Engineer: The target is an IS200/IS605 family transposase, possibly just one domain of it: MKEKKRKISHCVYNINYHIVFCPKYRHSIFENELESELSRIFKDIAYNYGFEVLEYEIMPDHIHLFVSAPPTIAPTEIVKILKSISANRIFKTFPNLKKSKFWGSGLWSKGYYVGTAGAVSSEIIVKYIQNQKS

The starting binder is a nanobody: QVQLQESGGGLVQPGGSLRLSCTASESLSSFRRMGWYRQISGKERELVARISIFFGSTDYSDSVKGRFTITRDNTKNTVYLQMNSLKRGDTAVYYCNARLRNDPDGRHIWGQGTQVTVSS

In silico complex, binder last:
Amino acid sequence: MKEKKRKISHCVYNINYHIVFCPKYRHSIFENELESELSRIFKDIAYNYGFEVLEYEIMPDHIHLFVSAPPTIAPTEIVKILKSISANRIFKTFPNLKKSKFWGSGLWSKGYYVGTAGAVSSEIIVKYIQNQKS
Amino acid sequence: QVQLQESGGGLVQPGGSLRLSCTASESLSSFRRMGWYRQISGKERELVARISIFFGSTDYSDSVKGRFTITRDNTKNTVYLQMNSLKRGDTAVYYCNARLRNDPDGRHIWGQGTQVTVSS
Repeated sequence: MKEKKRKISHCVYNINYHIVFCPKYRHSIFENELESELSRIFKDIAYNYGFEVLEYEIMPDHIHLFVSAPPTIAPTEIVKILKSISANRIFKTFPNLKKSKFWGSGLWSKGYYVGTAGAVSSEIIVKYIQNQKS
Repeated sequence: QVQLQESGGGLVQPGGSLRLSCTASESLSSFRRMGWYRQISGKERELVARISIFFGSTDYSDSVKGRFTITRDNTKNTVYLQMNSLKRGDTAVYYCNARLRNDPDGRHIWGQGTQVTVSS
């Protein structure tokens, strides 16, 4: 079991990110088995790529993640990995979802929010979510 | 054996207000999410409001947006639903719901329910 502070060679670190992203079309789709599967997928991704999901919330129309990561992984890489792999795995598990709700396109909107641990303005996150119309 | 105890239901006139309380048998930090569902007679249980415990973000059904507010008090292990501008259509049994942080199956924990009746 890892402590809140983590170590790699020659480095003791505590690096955490708040990450928010939304499905395309702002569908309110993340309920029940889809929510459960998505949470498992995010934890599996983190384990395989050397970071850790400390907290998560899967709202019907957006995803919140609080992630601990080593300094060797850029936050843009963390988000890219989370979005790309989760989309592939969700559509593999629920292929009718891609056709019926996404018309063959990707699961996630292009944009995302990432911020370091500390004060995060709710207004900024709300505006990001509201602006995810397409 | 997590338990949820609702209170605050009752009879109220249209346009009135009520505040529901849900007290958990343990710290709110045990939960990923808490919220309120309701069951209108003859219908399925439906989401009313929920709150992420760690992130503080909230989600409301369209039928209650602008009228209902979910809040919490971590020191009392309690979640509240402030219901304003009540309508006859809000008459239902209201259930507290919680989801544990470390339950990969996403099991719902339910209270026993509290009746809210909006009638003149």

Where do they meet?

Analyst: At an acidic patch, where target E35 sits in a helix and E55 and E57 lie along a strand, near hydrophobic and histidine side chains. All three of the nanobody's CDR loops take part. Numbering runs sequentially along each chain, with no antibody scheme. Every structure and binding effect here is computed rather than measured.

Engineer: The starting nanobody is the working design, which each step is compared with. What does R101A in CDR3 do?

Analyst: Predicted affinity falls. Binder R101 forms a salt bridge with target E55, and alanine has neither the charge nor the reach for that. The variant has no reliable docked structure, so the bridge may help fix the loop in place. Arginine stays.

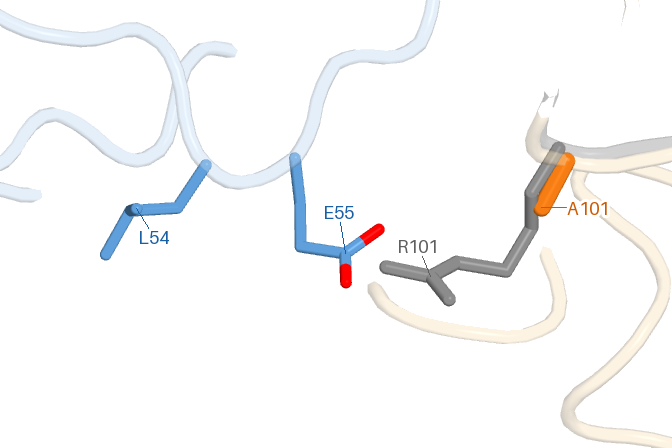
R101A, laid onto the earlier design's pose beside target L54 and E55, with the old side chain gray, the new one orange and the target's residues blue. These views use one predicted model apiece and draw its polar contacts as dashes; the discussion ignores those that don't recur across predictions.

Engineer: And F55L, in CDR2?

Analyst: It is predicted to bind worse. Binder F55 nestles against target H18, E55, Y56, E57, H64, L65 and F66. With leucine, no convincing complex emerges. Leucine is hydrophobic too, so I infer that this surface favors the breadth of a flat aromatic ring. Phenylalanine is kept.

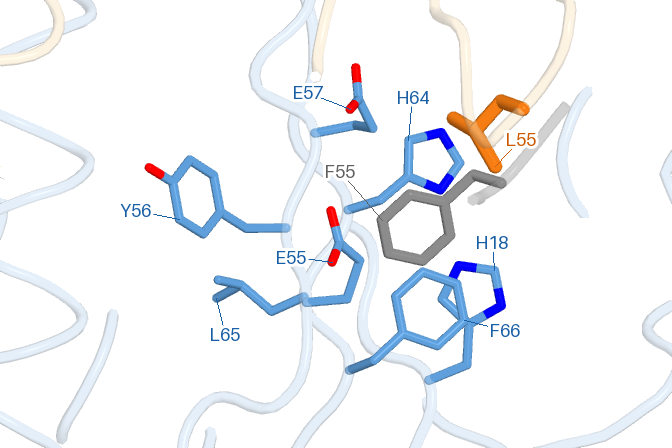
F55L among target H18, E55, Y56, E57, H64, L65 and F66.

Engineer: What about P104W in CDR3?

Analyst: That swap is expected to enhance affinity. The proline only grazes target S36 and R40. Tryptophan lies against target S39, K43, V53 and Y56, and its backbone hydrogen-bonds to S39. The large ring probably covers surface between helix and strand that proline leaves open. P104W joins the working design.

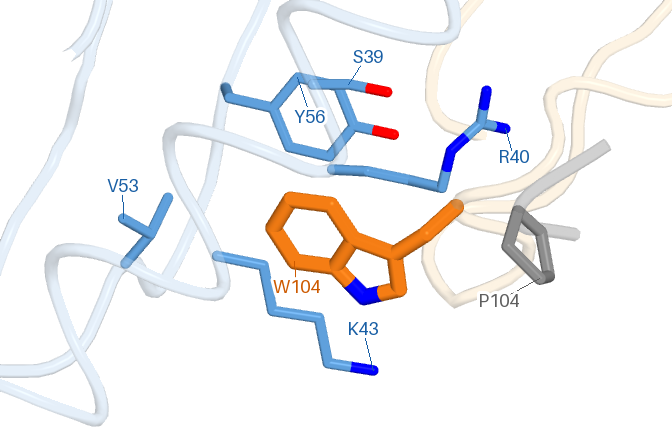
P104W with target S39, R40, K43, V53 and Y56.

Engineer: How does G56R in CDR2 fare?

Analyst: Predicted affinity is essentially unchanged. Neither glycine nor arginine at binder position 56 makes lasting contact with the target. Extra positive charge seems to offer little without a partner, even near an acidic site. Glycine remains.

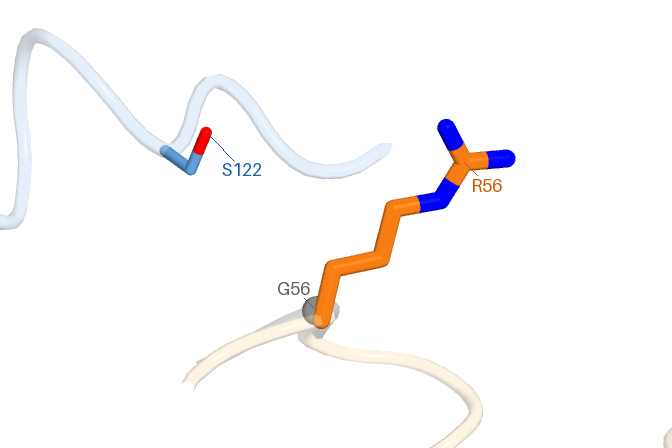
G56R near target S122.

Engineer: Take F54L+W104P, in CDR2 and CDR3.

Analyst: Predicted affinity falls sharply, and the binding pose becomes uncertain. Restoring proline gives up the tryptophan's contacts with target S39, K43, V53 and Y56. Leucine replaces binder F54, whose ring rests on target E55 and F66. The starting design docks with that same proline, which suggests F54L adds to the damage, though the size of each share is unclear. Neither swap is kept.

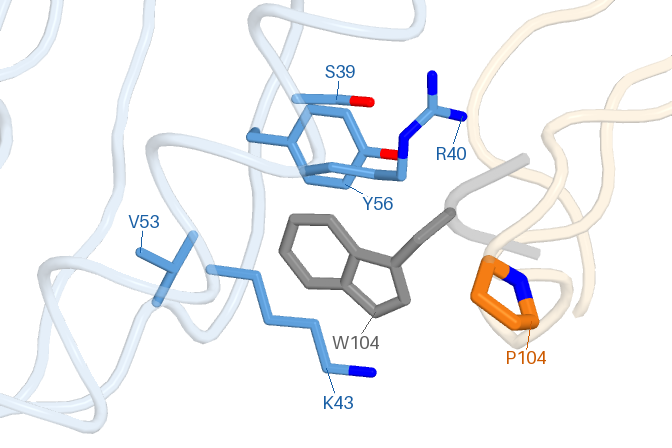
W104P, laid onto the earlier design's pose, with target S39, R40, K43, V53 and Y56.

Engineer: What comes of R50V+R99K, also in CDR2 and CDR3?

Analyst: The pair is predicted to bind better. Binder R50 reaches target E31 in the starting design, but in the working design it merely leans on target P60. Valine touches target M59 instead, a natural hydrophobic match. Binder K99 preserves the arginine's salt bridge with target E35.

Nearby, binder R32 and R33 gain packing against target E57, while binder D59 leaves target M59 and ends up close to target D61, a like charge. I can't credit either swap alone. Both enter the working design.

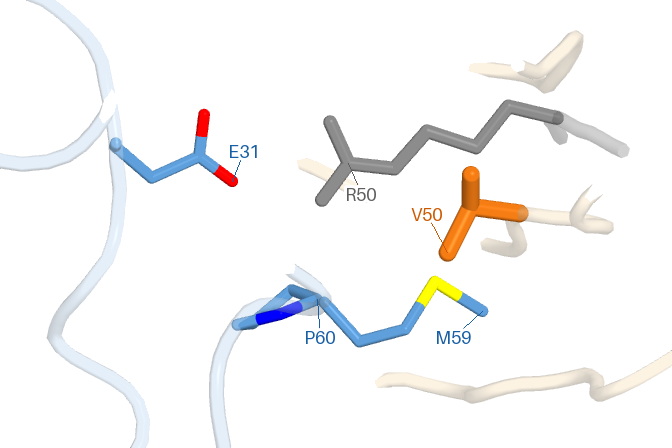
R50V with target E31, M59 and P60.

Engineer: What happens with R32S in CDR1?

Analyst: It is expected to reduce affinity. Binder R32 forms salt bridges with target E35 and E57, hydrogen-bonds to target Y56, and lies against Y56 and E57. Serine manages only a hydrogen bond to E57. Binder D105 also loses its salt bridge with target R40, and binder H108 its hydrogen bond to target N32.

Binder K99 picks up target E57 and binder V50 touches target P60, but that apparently cannot replace a long cation spanning helix and strand. R32 stays.

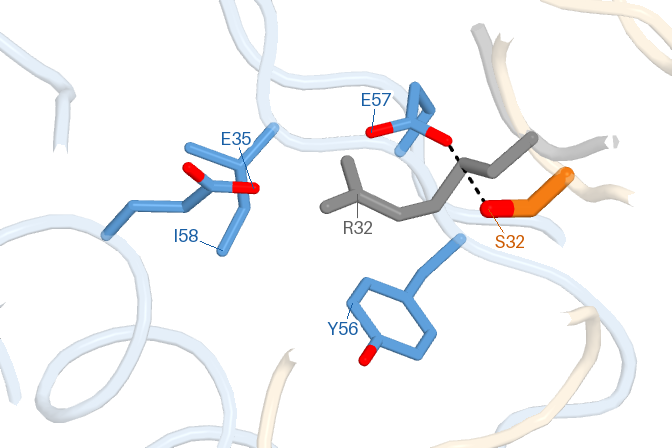
R32S with target E35, Y56, E57 and I58.

Engineer: And F54Y+S57L, both in CDR2?

Analyst: The prediction hardly moves. Tyrosine keeps the ring's packing on target E55 and F66. Binder S57 hydrogen-bonds to target H62 and H64, and leucine trades those bonds for packing on target M59 and H64. Binder S52 gains a hydrogen bond to target E57, V50 loses target M59, and D59 draws away from target P60 and D61. Gains and losses may cancel. The working design keeps F54 and S57.

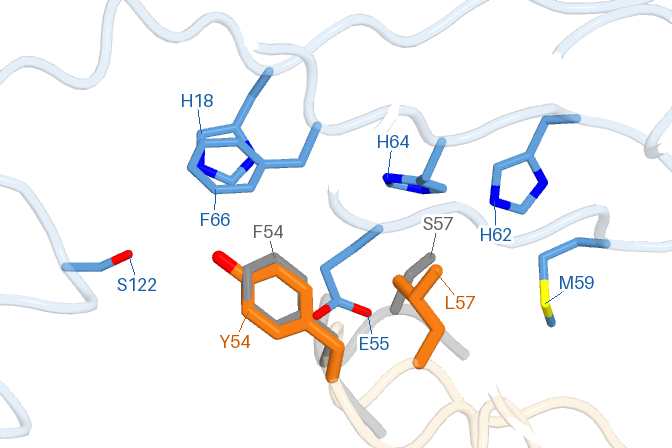
F54Y+S57L with target H18, E55, M59, H62, H64, F66 and S122.

Engineer: How about F55M+S57G in the same loop?

Analyst: Predicted affinity falls. Methionine still reaches target E55, E57, H64 and F66, but misses H18, Y56 and L65. Glycine drops the serine's bonds to the target histidines and only brushes target M59. Binder F54 also slips off target F66, although binder S52 gains a hydrogen bond to target E57. The result fits a preference for a ring at binder position 55, but either swap could be responsible. Both are set aside.

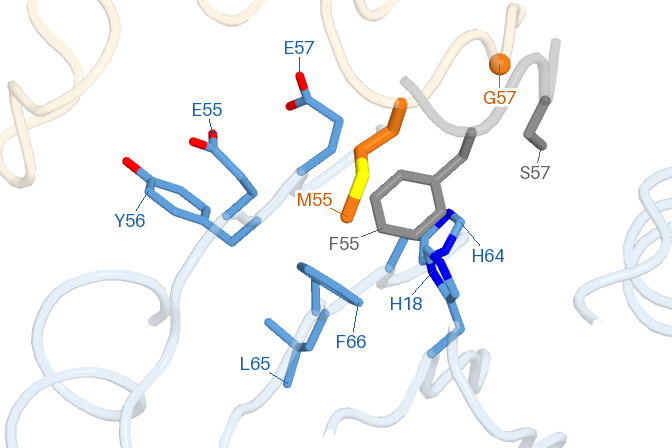
F55M+S57G with target H18, E55, Y56, E57, H64, L65 and F66.

Engineer: What does R32E+S57T, across CDR1 and CDR2, give?

Analyst: It is predicted to bind far worse, with no trustworthy pose. Glutamate puts a negative charge where binder R32 pairs with target E35 and E57, so repulsion is a plausible cause. Threonine retains a hydroxyl but adds a methyl group beside target H62 and H64, and its effect can't be separated out. The working design stays as it is.

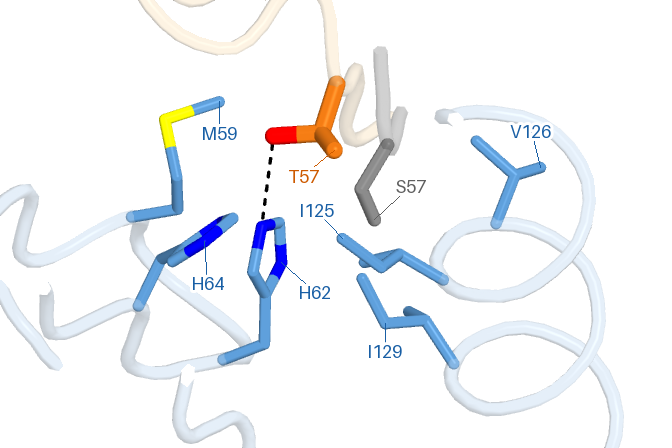
S57T with target M59, H62, H64, I125, V126 and I129.

Engineer: And S52P in CDR2?

Analyst: That is expected to reduce affinity greatly, and the nanobody no longer settles into a dependable pose. Binder S52 simply rests against target E57, which hardly explains so large an effect. Proline restricts the backbone and lacks an amide hydrogen, so it may distort the loop that presents binder F54 and F55. Serine is retained.

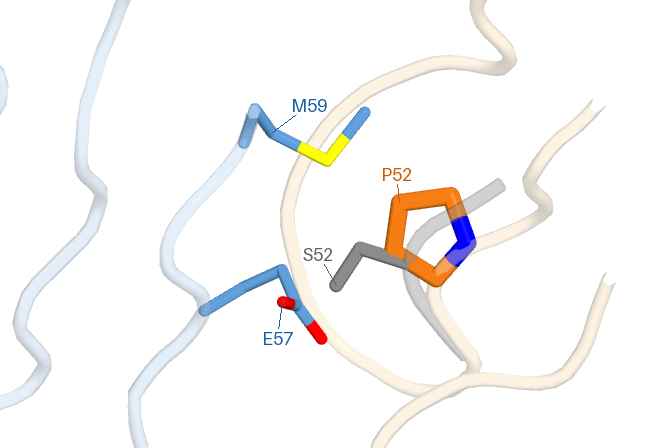
S52P with target E57 and M59.

Engineer: What about D59F, at the end of CDR2?

Analyst: Predicted affinity rises substantially. Binder D59 touches target P60 but sits near the equally negative target D61. Phenylalanine removes that charge and spreads across target S28, P60 and D61. Relief of repulsion and broader packing probably both help, since aromatic rings sit well against proline. Binder H108 loses its hydrogen bond to target N32, apparently at little cost. D59F goes into the working design.

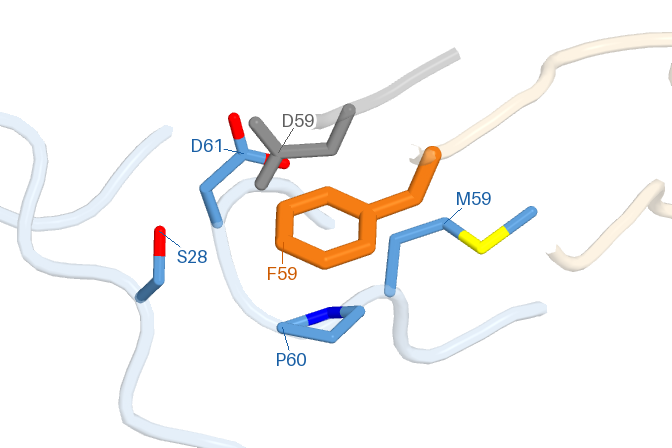
D59F with target S28, M59, P60 and D61.

Engineer: How does R32K in CDR1 compare?

Analyst: It is predicted to bind worse. Lysine keeps the salt bridge with target E57 and the packing on target Y56, but loses the bridge to target E35 and the hydrogen bond to Y56. Binder F55 also parts from target L65. Charge alone seems insufficient here, as arginine's broad guanidinium group can engage several partners at once. We keep R32.

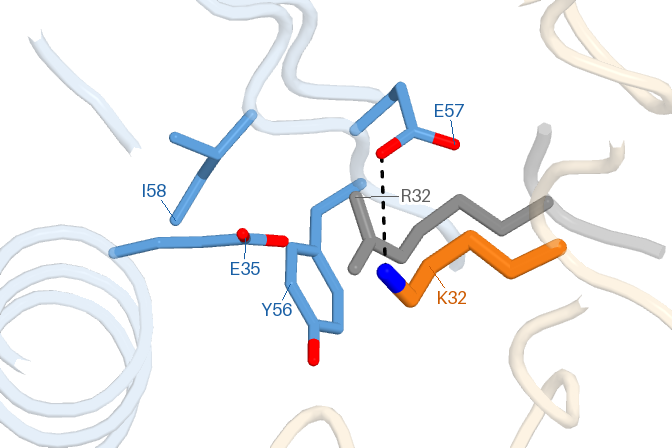
R32K with target E35, Y56, E57 and I58.

Engineer: And F59S in CDR2?

Analyst: Predicted affinity falls. Serine touches target M59 and P60 but gives up the ring's contacts with target S28 and D61. Both side chains are neutral, so phenylalanine's advantage likely goes beyond avoiding repulsion and includes the surface it covers. F59 stays.

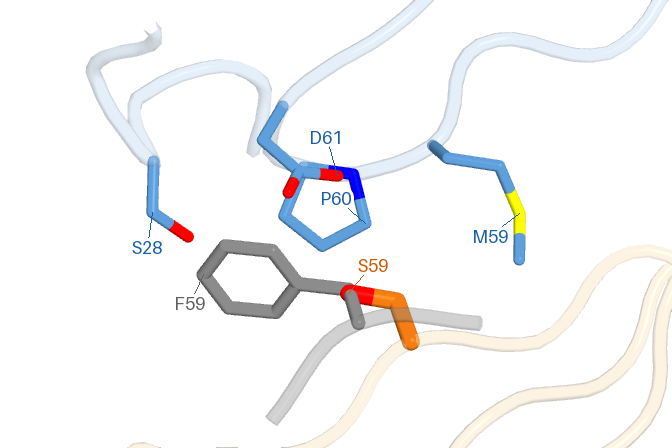
F59S with target S28, M59, P60 and D61.

Engineer: What does R101K in CDR3 do?

Analyst: Predicted affinity holds about level. Lysine makes the same salt bridge with target E55. Taken with the alanine result, that suggests this position needs a long, positive side chain, and either kind will serve. The working design retains arginine.

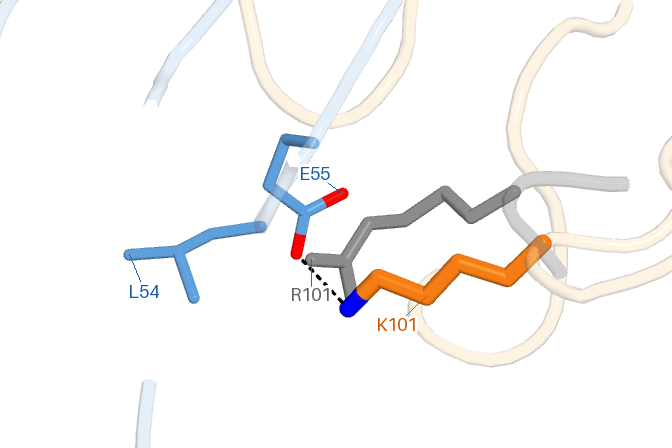
R101K with target L54 and E55.

Engineer: Which design comes out best overall?

Analyst: The one carrying R50V+D59F+R99K+P104W, which has a confidently modelled interface and is predicted to bind far better than the start: QVQLQESGGGLVQPGGSLRLSCTASESLSSFRRMGWYRQISGKERELVAVISIFFGSTFYSDSVKGRFTITRDNTKNTVYLQMNSLKRGDTAVYYCNAKLRNDWDGRHIWGQGTQVTVSS

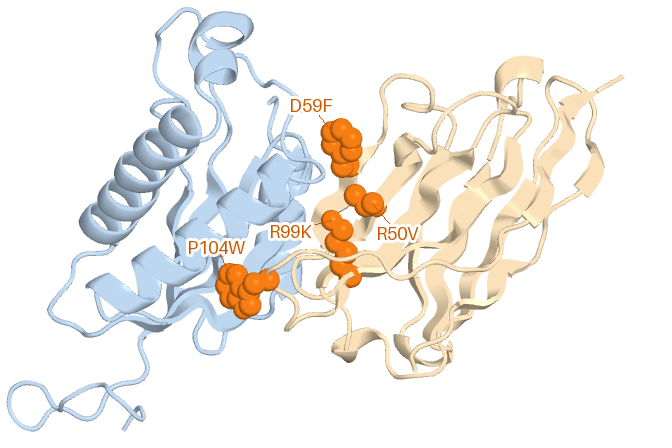
The whole final complex, with the target pale blue, the binder pale orange and the side chains that differ from the start as orange spheres.

Engineer: So what does this target want from a binder?

Analyst: The predictions favor positive side chains aimed at its glutamates. Binder R32 and R33 each bridge target E35 and E57, and position 32 does best with arginine. Either lysine or arginine makes the bridge from binder position 99 to target E35, and from 101 to target E55. Binder D105 supplies the opposite pairing, with target R40.

Around those charges, they favor aromatic rings: binder F55 on the strand surface around target H64 and F66, phenylalanine or possibly tyrosine at binder position 54, F59 over the target's P60 loop, and W104 between target K43 and Y56. Binder V50 suits target M59, though it arrives only as part of a pair, and binder S57 offers hydrogen bonds to the target histidines.

They argue against shrinking those rings, removing the charge at binder position 32 or 101, placing acidic side chains next to the target's own, and putting proline at binder position 52.